# Side-chain edits in a nanobody against a putative plasmid stability protein

The surface covered by the nanobody lay near the amino terminus of a putative plasmid stability protein from Cyanophyceae, and comprised a strand, the loop preceding it and the helical stretches that follow. All complexes were modelled, so structures and binding outcomes alike were predictions rather than measurements.

Target sequence: MSYSVFLAPAAERQLKKLPNKVKAQIVPILKTLTDDPHPSGSAKLKGAEDLWKIRKGAYRVIYQIQDKKLTILVVNIAHRRDVYKDKS

Starting nanobody: EVQLVESGGGLVQPGGSLRLSCAASGFDVFVYPIAWFRQAPGKEREGVSGIINIDGKSYYADSVKGRFTISSDNAKNTVYLQMNSLRPEDTAVYYCARSPTVFGPRRPFYQFNYWGKGTLVTVSS

Co-folded model of the target and the binder:
């Protein structure tokens, strides 16, 4: 069972701005989601419908699983400190 | 808005070379699969070559392997198709296309739904 991975507009902008070394760390996570939407180290976001997170170093990937469409929507790719700024 | 603008087509002799450009806007060519397709008169559109920059991978149809090279300049947000040793059967309108997904189950020529208007390549004596 394979999923198609989309980036929401915010996640696309965030990924574009990342240094290439960081992109190289994030890409394997996105590829893994095509075959396993719940890889080791993933966790459900509490209080949010069908949102999940995976941490890679100082970065966090937040994504939605749409099982009926076999689709993963990546909604956020951010440095952990920047996530706190968004919550202000 | 996603836009793809092809350029670099023209008339070339057999054995000659052309470089096609696909200037992209509204998205990052590093992130999304980009592919070249071609359509000759009376034929179905066929995949030629594709690039998945985020994955570091490139793909080629058997008919063009060793003659065509796909590449990108991420700073210019542009994908290129270098076409060498051109043959009359390479005559076609060449289209640049983008996948709606970053990754998916359909390997090198993903489902593509964003298209440029095409650039004509004619290989003739």
């Amino acid at each position: 069972m394979s999923y198609s991975v989309f980036l929401a507009p915010a996640a696309e902008r965030q990924l574009k701005k990342l240094p290439n070394k960081v992109k190289a760390q994030i890409v394997p996570i996105l590829k893994t989601l095509t075959d396993d939407p719940h890889p080791s180290g993933s966790a459900k976001l509490k209080g949010a419908e069908d949102l999940w997170k995976i941490r890679k170093g100082a970065y966090r990937v937040i994504y939605q699983i749409q099982d009926k469409k076999l689709t993963i929507l990546v909604v956020n790719i951010a440095h952990r400190r920047d996530v706190y700024k968004d919550k202000s | 808005e996603v836009q793809l603008v092809e350029s670099g087509g023209g008339l070339v002799q057999p054995g000659g070379s052309l470089r096609l450009s696909c200037a992209a806007s509204g998205f990052d060519v590093f992130v999304y699969p980009i592919a070249w397709f071609r359509q000759a008169p009376g034929k179905e559109r066929e995949g030629v070559s594709g690039i998945i920059n985020i994955d570091g991978k490139s793909y080629y149809a058997d008919s063009v392997k060793g003659r065509f090279t796909i590449s990108s300049d991420n700073a210019k947000n542009t994908v290129y198709l270098q076409m060498n040793s051109l043959r009359p059967e390479d005559t076609a309108v060449y289209y640049c296309a983008r996948s709606p997904t970053v990754f998916g189950p359909r390997r090198p020529f993903y489902q593509f739904n964003y298209w440029g208007k095409g650039t004509l390549v004619t290989v003739s004596s």

Residues are numbered sequentially along each chain, not by an antibody convention. Every edit was made in the binder, and each mutant was built on and compared with the running best, initially the starting nanobody.

## 1. T101A

Of the starting design and the T101A mutant, the mutant was predicted to be by far the better binder. This CDR3 position lay against target Phe6 both before and after the edit. A small, nonpolar methyl group may suit the aromatic ring better than a branched side chain bearing a hydroxyl. Ala101 was carried forward.

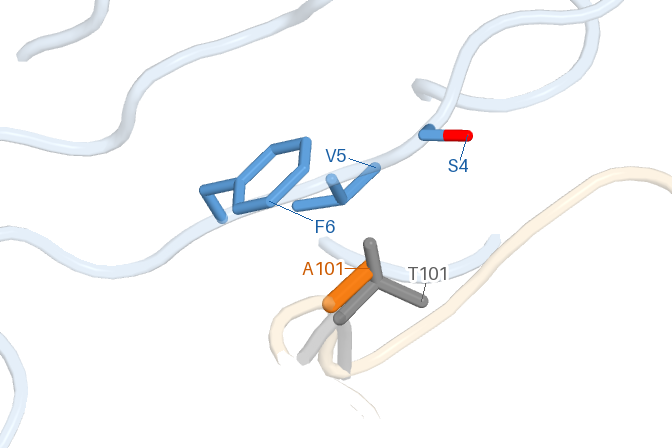
T101A beside target Ser4, Val5 and Phe6, with the old side chain gray, the new one orange and target residues blue. These views use one predicted model apiece and draw its polar contacts as dashes; the text goes by what most predictions agree on, which may be fewer bonds.

## 2. D28L

Predicted affinity was severely compromised by D28L. In CDR1, aspartate had only grazed target Glu12 and Lys16, whereas leucine packed against Lys16. Closer contact brought no benefit, perhaps because a wholly hydrophobic side chain was poorly suited to these charged surroundings. Asp28 stayed.

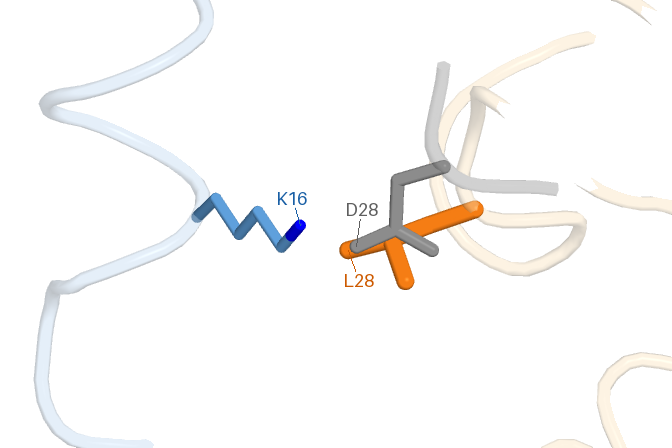
D28L with target Lys16.

## 3. F103I

With F103I, the modelled hold on the target became looser. Phe103 in CDR3 had formed a backbone hydrogen bond with target Val5 and nestled among Val5, Val27, Leu30, Lys31 and Thr34. Isoleucine kept all of this except the Val27 contact, suggesting that it filled the site less completely. Binder Asp55 also stopped packing against target Lys31, although binder Asp28 gained a salt bridge with target Lys23. The edit was discarded.

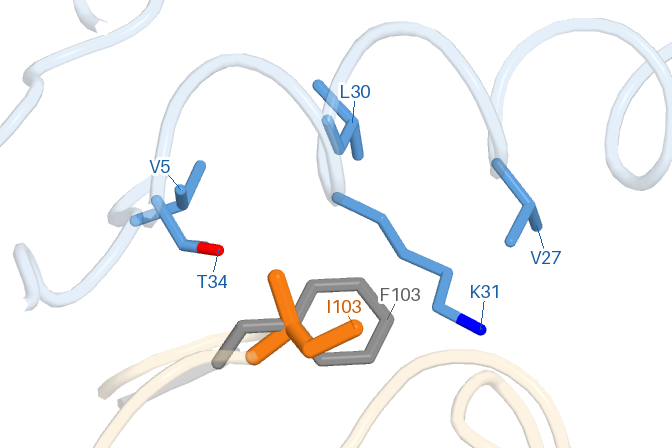
F103I among target Val5, Val27, Leu30, Lys31 and Thr34.

## 4. V31I

Swapping in V31I was predicted to give a stronger binder. The CDR1 valine had rested on target Leu15, while isoleucine rested on Lys16. Its extra carbon may have allowed a better fit against the aliphatic stem of the lysine. The running best now carried Ala101 and Ile31.

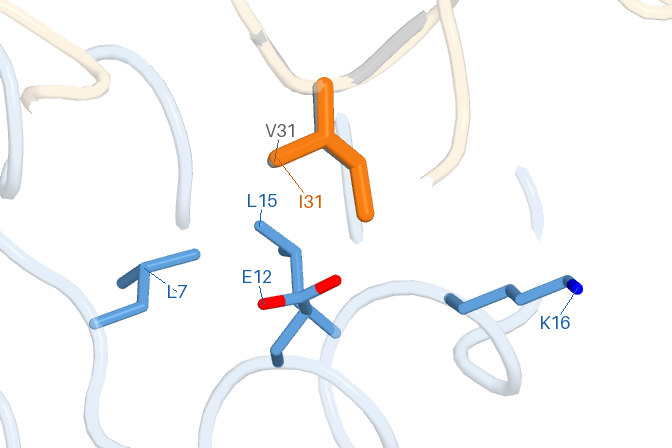
V31I with target Leu7, Glu12, Leu15 and Lys16.

## 5. G104L/P105E

Between the running best and G104L/P105E, the prediction favored the running best. In CDR3, Gly104 had brushed target Ser2, Tyr3, Ser4 and Thr34, but leucine found no stable partner. Position 105 exchanged its packing on target Ser2 for Thr34, and binder Phe103 lost its backbone hydrogen bond to target Val5. Replacing both glycine and proline probably reshaped the loop, though their contributions could not be separated.

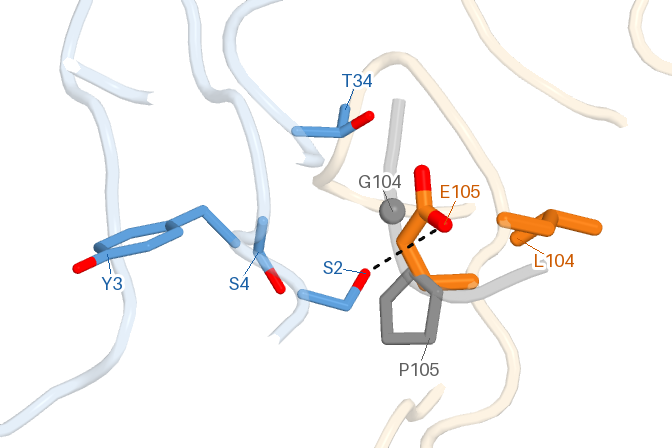
G104L/P105E near target Ser2, Tyr3, Ser4 and Thr34.

## 6. D55A

The computed affinity fell with D55A. Asp55 in CDR2 had packed against target Lys31 and formed a salt bridge with it, whereas alanine made no lasting contact. The charge pair thus appeared useful, and the aspartate was retained.

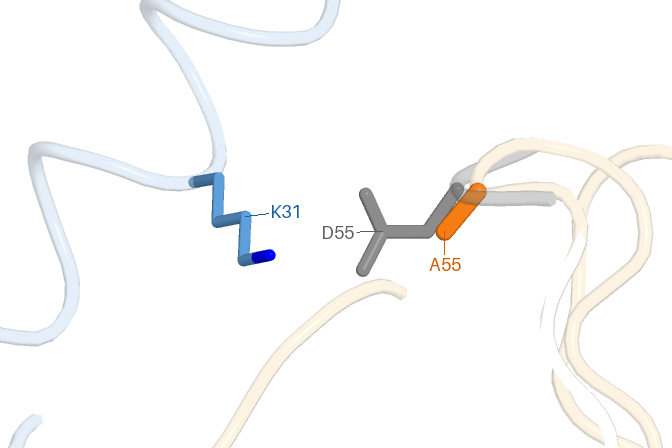
D55A opposite target Lys31.

## 7. D28T/P100N

The predicted effect of D28T/P100N was a tighter hold. Thr28 packed against target Lys16, which aspartate had scarcely reached, and Asn100 in CDR3 lay on target Phe6 as proline had. Elsewhere, binder Arg106 gained a salt bridge with target Asp35, and binder Gln111 a hydrogen bond to target Ser4. Threonine may have supplied contact while remaining polar, and removing proline may have let CDR3 settle differently. Neither edit could be credited alone, and both entered the running best.

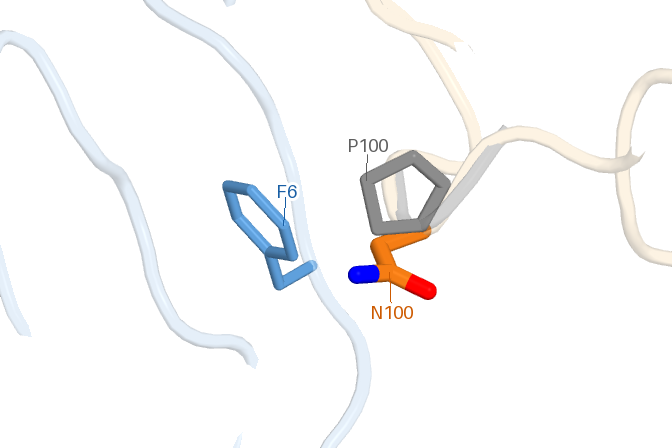
The P100N edit beside target Phe6.

## 8. F103Y/G104H

Introducing F103Y/G104H was expected to leave a much weaker binder. Tyr103 kept the backbone bond to target Val5 but traded contact with Val27 for Thr34. His104 formed a hydrogen bond to target Ser4, while binder Gln111 lost its own, and binder Ile31 left target Lys16. Added bulk and polarity may have disturbed the fit, and the pair was dropped.

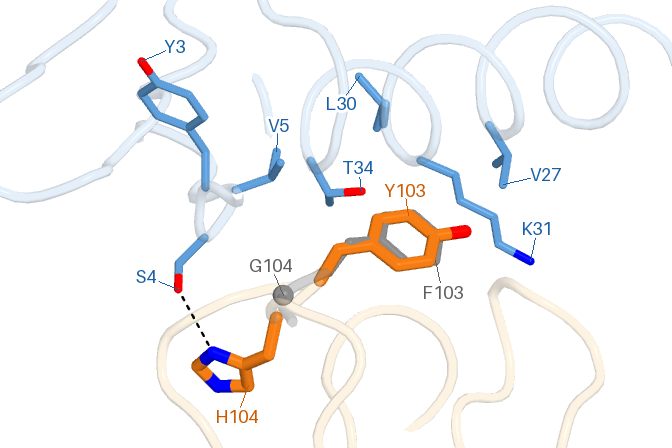
F103Y/G104H with target Tyr3, Ser4, Val5, Val27, Leu30, Lys31 and Thr34.

## 9. I54W/D55E

Compared with I54W/D55E, the running best was much the better binder in the models. Its CDR2 placed Ile54 against target Leu15 and Val27, and Asp55 against target Lys31. The mutant could not be positioned reliably, so its contacts were unknown. Both side chains had grown, making crowding plausible but unproven.

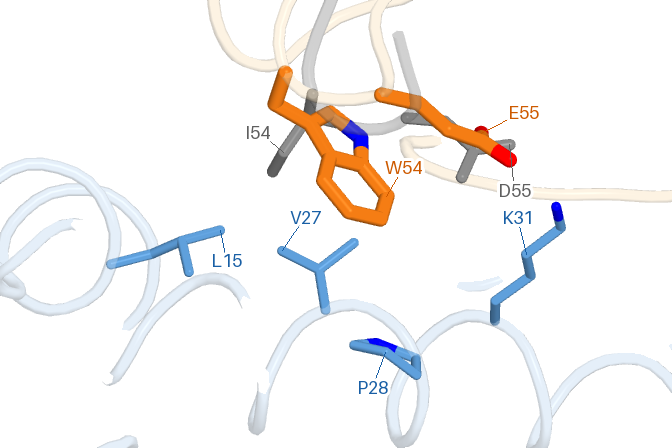
I54W/D55E laid onto the earlier design's pose, with target Leu15, Val27, Pro28 and Lys31.

## 10. N100Y

Modelled affinity dropped sharply with N100Y. Tyrosine touched target Ser4 as well as Phe6, but the CDR1 contacts changed. Binder Tyr32 lost its hydrogen bond and packing with target Glu12, binder Thr28 bonded to Glu12 instead, and binder Ile31 moved from target Lys16 to Leu7 and Glu12. The large ring seemed to be accommodated at the expense of the neighboring loop. Asn100 was kept.

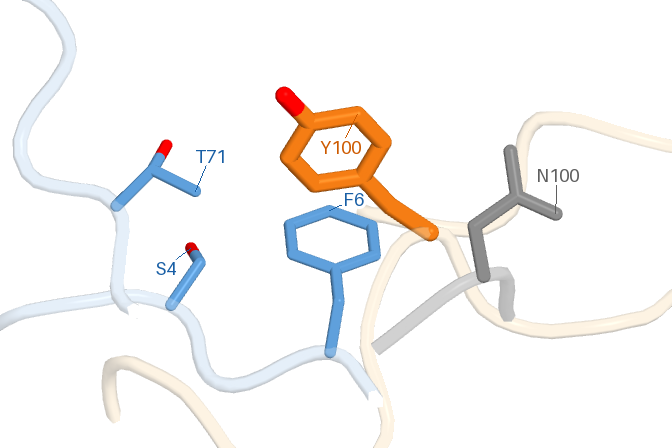
N100Y with target Ser4, Phe6 and Thr71.

## 11. Y110I

Y110I loosened the predicted hold. Tyr110 in CDR3 had only skimmed target Ser4, and isoleucine had no persistent contact. So small a change did little to explain the result, though the ring may have supported the loop itself. The tyrosine remained.

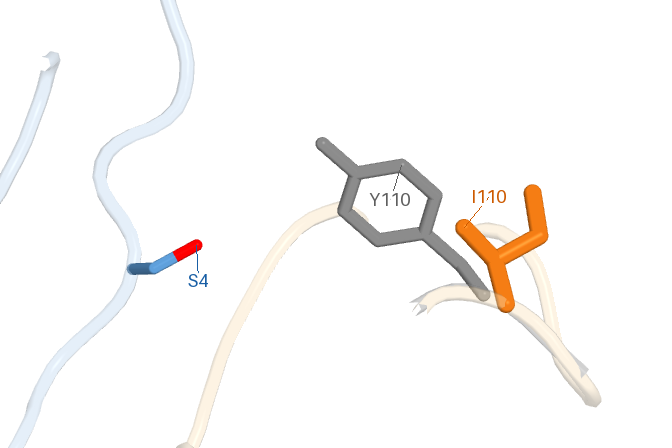
Y110I near target Ser4.

## 12. F103Y/Y110Q

Substituting F103Y/Y110Q gave a far weaker binder by prediction. Tyr103 kept the contacts of phenylalanine and added target Thr34, while Gln110 made no steady contact. Binder Ile31, Arg106 and Gln111 lost their respective interactions with target Lys16, Asp35 and Ser4. These scattered losses suggested a shifted fit without showing which edit caused it. Neither was adopted.

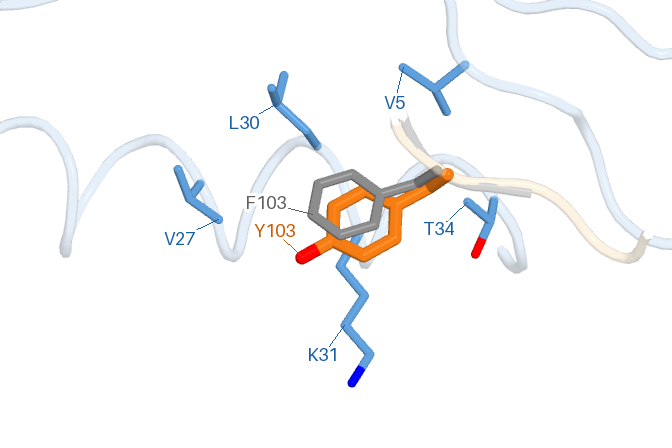
The F103Y edit among target Val5, Val27, Leu30, Lys31 and Thr34.

## 13. A101N/F103W

Of the running best and A101N/F103W, the former was predicted to bind far better. No trustworthy pose emerged for the mutant. Asparagine put a larger, polar group where alanine had met target Phe6, and tryptophan enlarged the ring that had sat between target Val5 and the helix. Either could have obstructed the approach of CDR3.

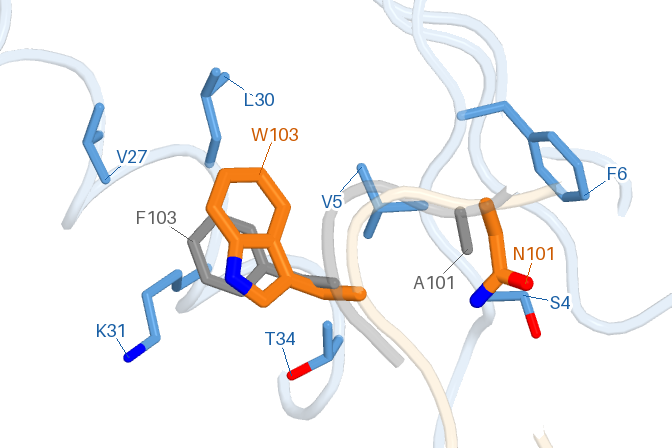
A101N/F103W with target Ser4, Val5, Phe6, Val27, Leu30, Lys31 and Thr34.

## 14. F30D/Y32N

Expected affinity was reduced by F30D/Y32N. In CDR1, Phe30 had packed on target Lys23, and Tyr32 had both packed on and hydrogen-bonded to target Glu12. The shorter Asp30 and Asn32 merely grazed target Lys16 and Glu12, respectively. A new hydrogen bond from binder Thr28 to Lys16 apparently failed to compensate, and both aromatic residues were retained.

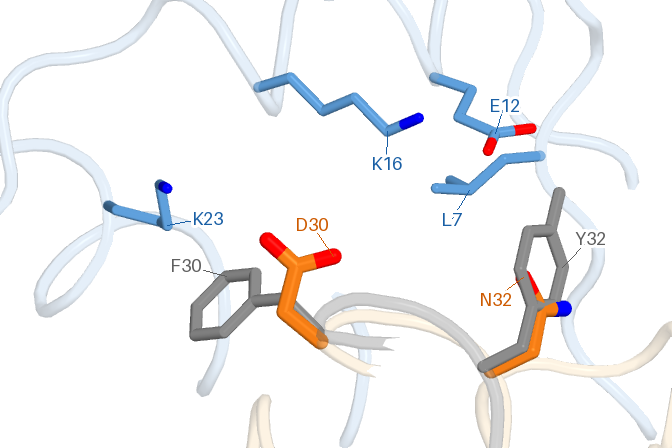
F30D/Y32N with target Leu7, Glu12, Lys16 and Lys23.

## 15. I54T

With I54T, the computed hold became much looser. Threonine still touched target Val27 but no longer reached Leu15, and it brought a hydroxyl to a hydrophobic patch. Binder Arg106 also lost its salt bridge with target Asp35 and lay near the like charge of target Lys31. Both changes probably contributed, and Ile54 stayed.

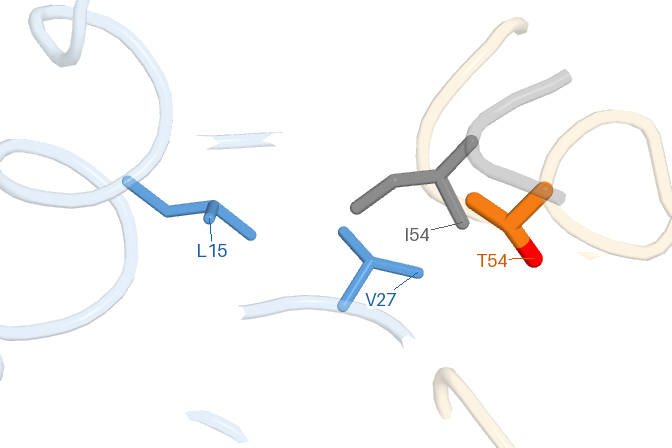
I54T against target Leu15 and Val27.

## 16. G104M

Swapping in G104M was predicted to weaken the binder. Like glycine, methionine made only glancing contact with target Tyr3, Ser4 and Thr34, while binder Pro105 gained packing on Tyr3 and Ser4. The contacts did not explain the decline. A need for glycine's backbone freedom would fit all the mutants at this position, and Gly104 was kept.

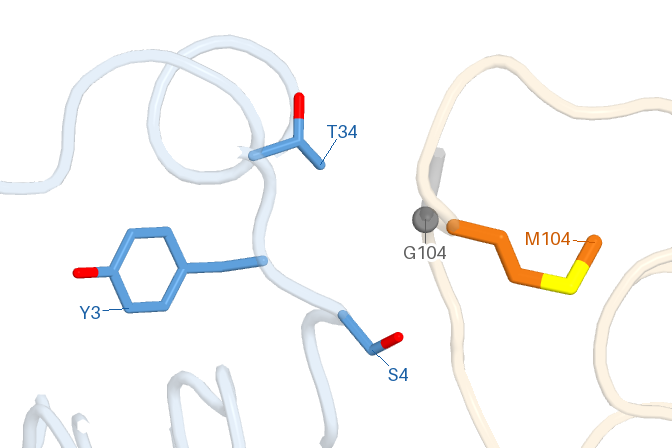
G104M near target Tyr3, Ser4 and Thr34.

## 17. F103Y

Between the running best and F103Y alone, the models strongly favored the running best. Tyrosine preserved the backbone bond and packing of phenylalanine and added target Thr34, so lost contacts were not the explanation. Its hydroxyl may have been costly to bury in a largely nonpolar site. This edit could by itself have accounted for the outcomes of both double mutants containing it.

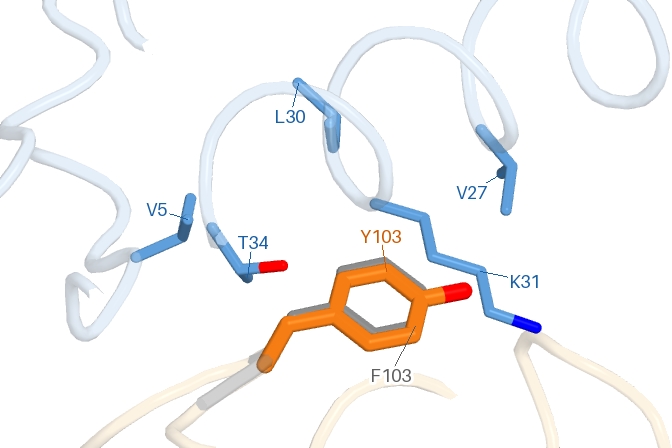
F103Y among target Val5, Val27, Leu30, Lys31 and Thr34.

## 18. F103W

Predicted affinity was greatly diminished by F103W. Tryptophan also kept the local contacts and reached target Thr34, but binder Ile31 and Arg106 lost their interactions with target Lys16 and Asp35. The larger ring may have displaced the binder. Taken with isoleucine and tyrosine, this suggested a site closely matched to phenylalanine, which was retained.

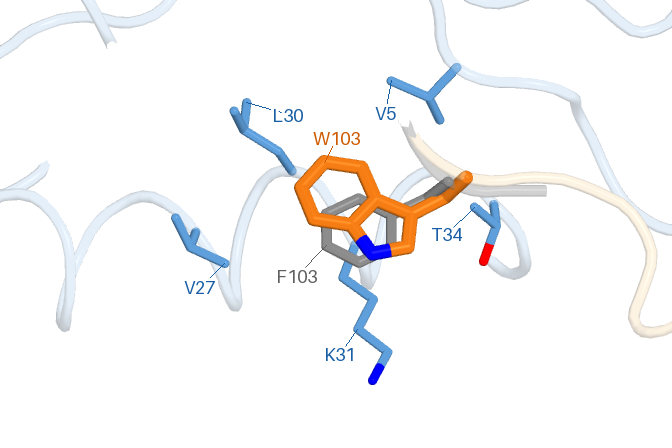
F103W among target Val5, Val27, Leu30, Lys31 and Thr34.

## The best design and what the target favors

The best design was the seventh mutant, carrying D28T/V31I/P100N/T101A. It had a confidently modelled interface and was predicted to bind far better than the starting nanobody.

Final sequence: EVQLVESGGGLVQPGGSLRLSCAASGFTVFIYPIAWFRQAPGKEREGVSGIINIDGKSYYADSVKGRFTISSDNAKNTVYLQMNSLRPEDTAVYYCARSNAVFGPRRPFYQFNYWGKGTLVTVSS

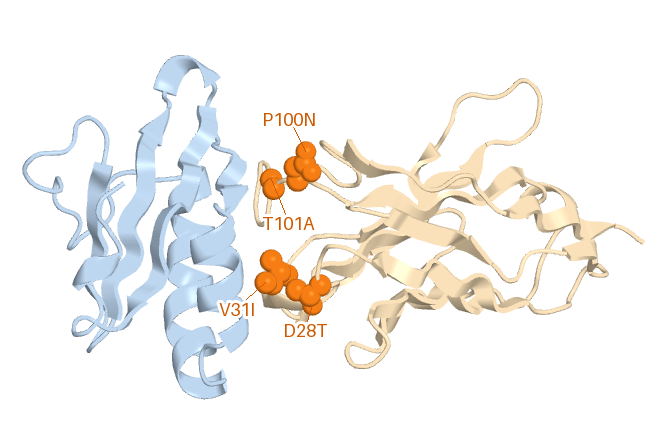
The final complex, with the target pale blue, the binder pale orange and side chains differing from the start as orange spheres.

The predictions favored a CDR3 that paired with the target strand, through backbone bonds from binder Val102 and Phe103 to target Val5. They favored phenylalanine at binder position 103, small nonpolar alanine at 101 against target Phe6, and glycine at 104. In CDR2, the preferred residues were isoleucine at 54, spanning target Leu15 and Val27, and aspartate at 55, opposite target Lys31.

In CDR1, the models preferred isoleucine at 31 against target Lys16, with aromatic residues at 30 and 32, tested only together, facing target Lys23 and Glu12. The polar Thr28 and Asn100 were likewise supported only as a pair, which brought binder Arg106 and Gln111 into contact with target Asp35 and Ser4.

The predictions argued against leucine at binder position 28, tyrosine at 100, threonine at 54, and the loss of Asp55 or Tyr110. They also disfavored added bulk at 103 or 104, where a larger side chain could gain contacts and still give a poorer design.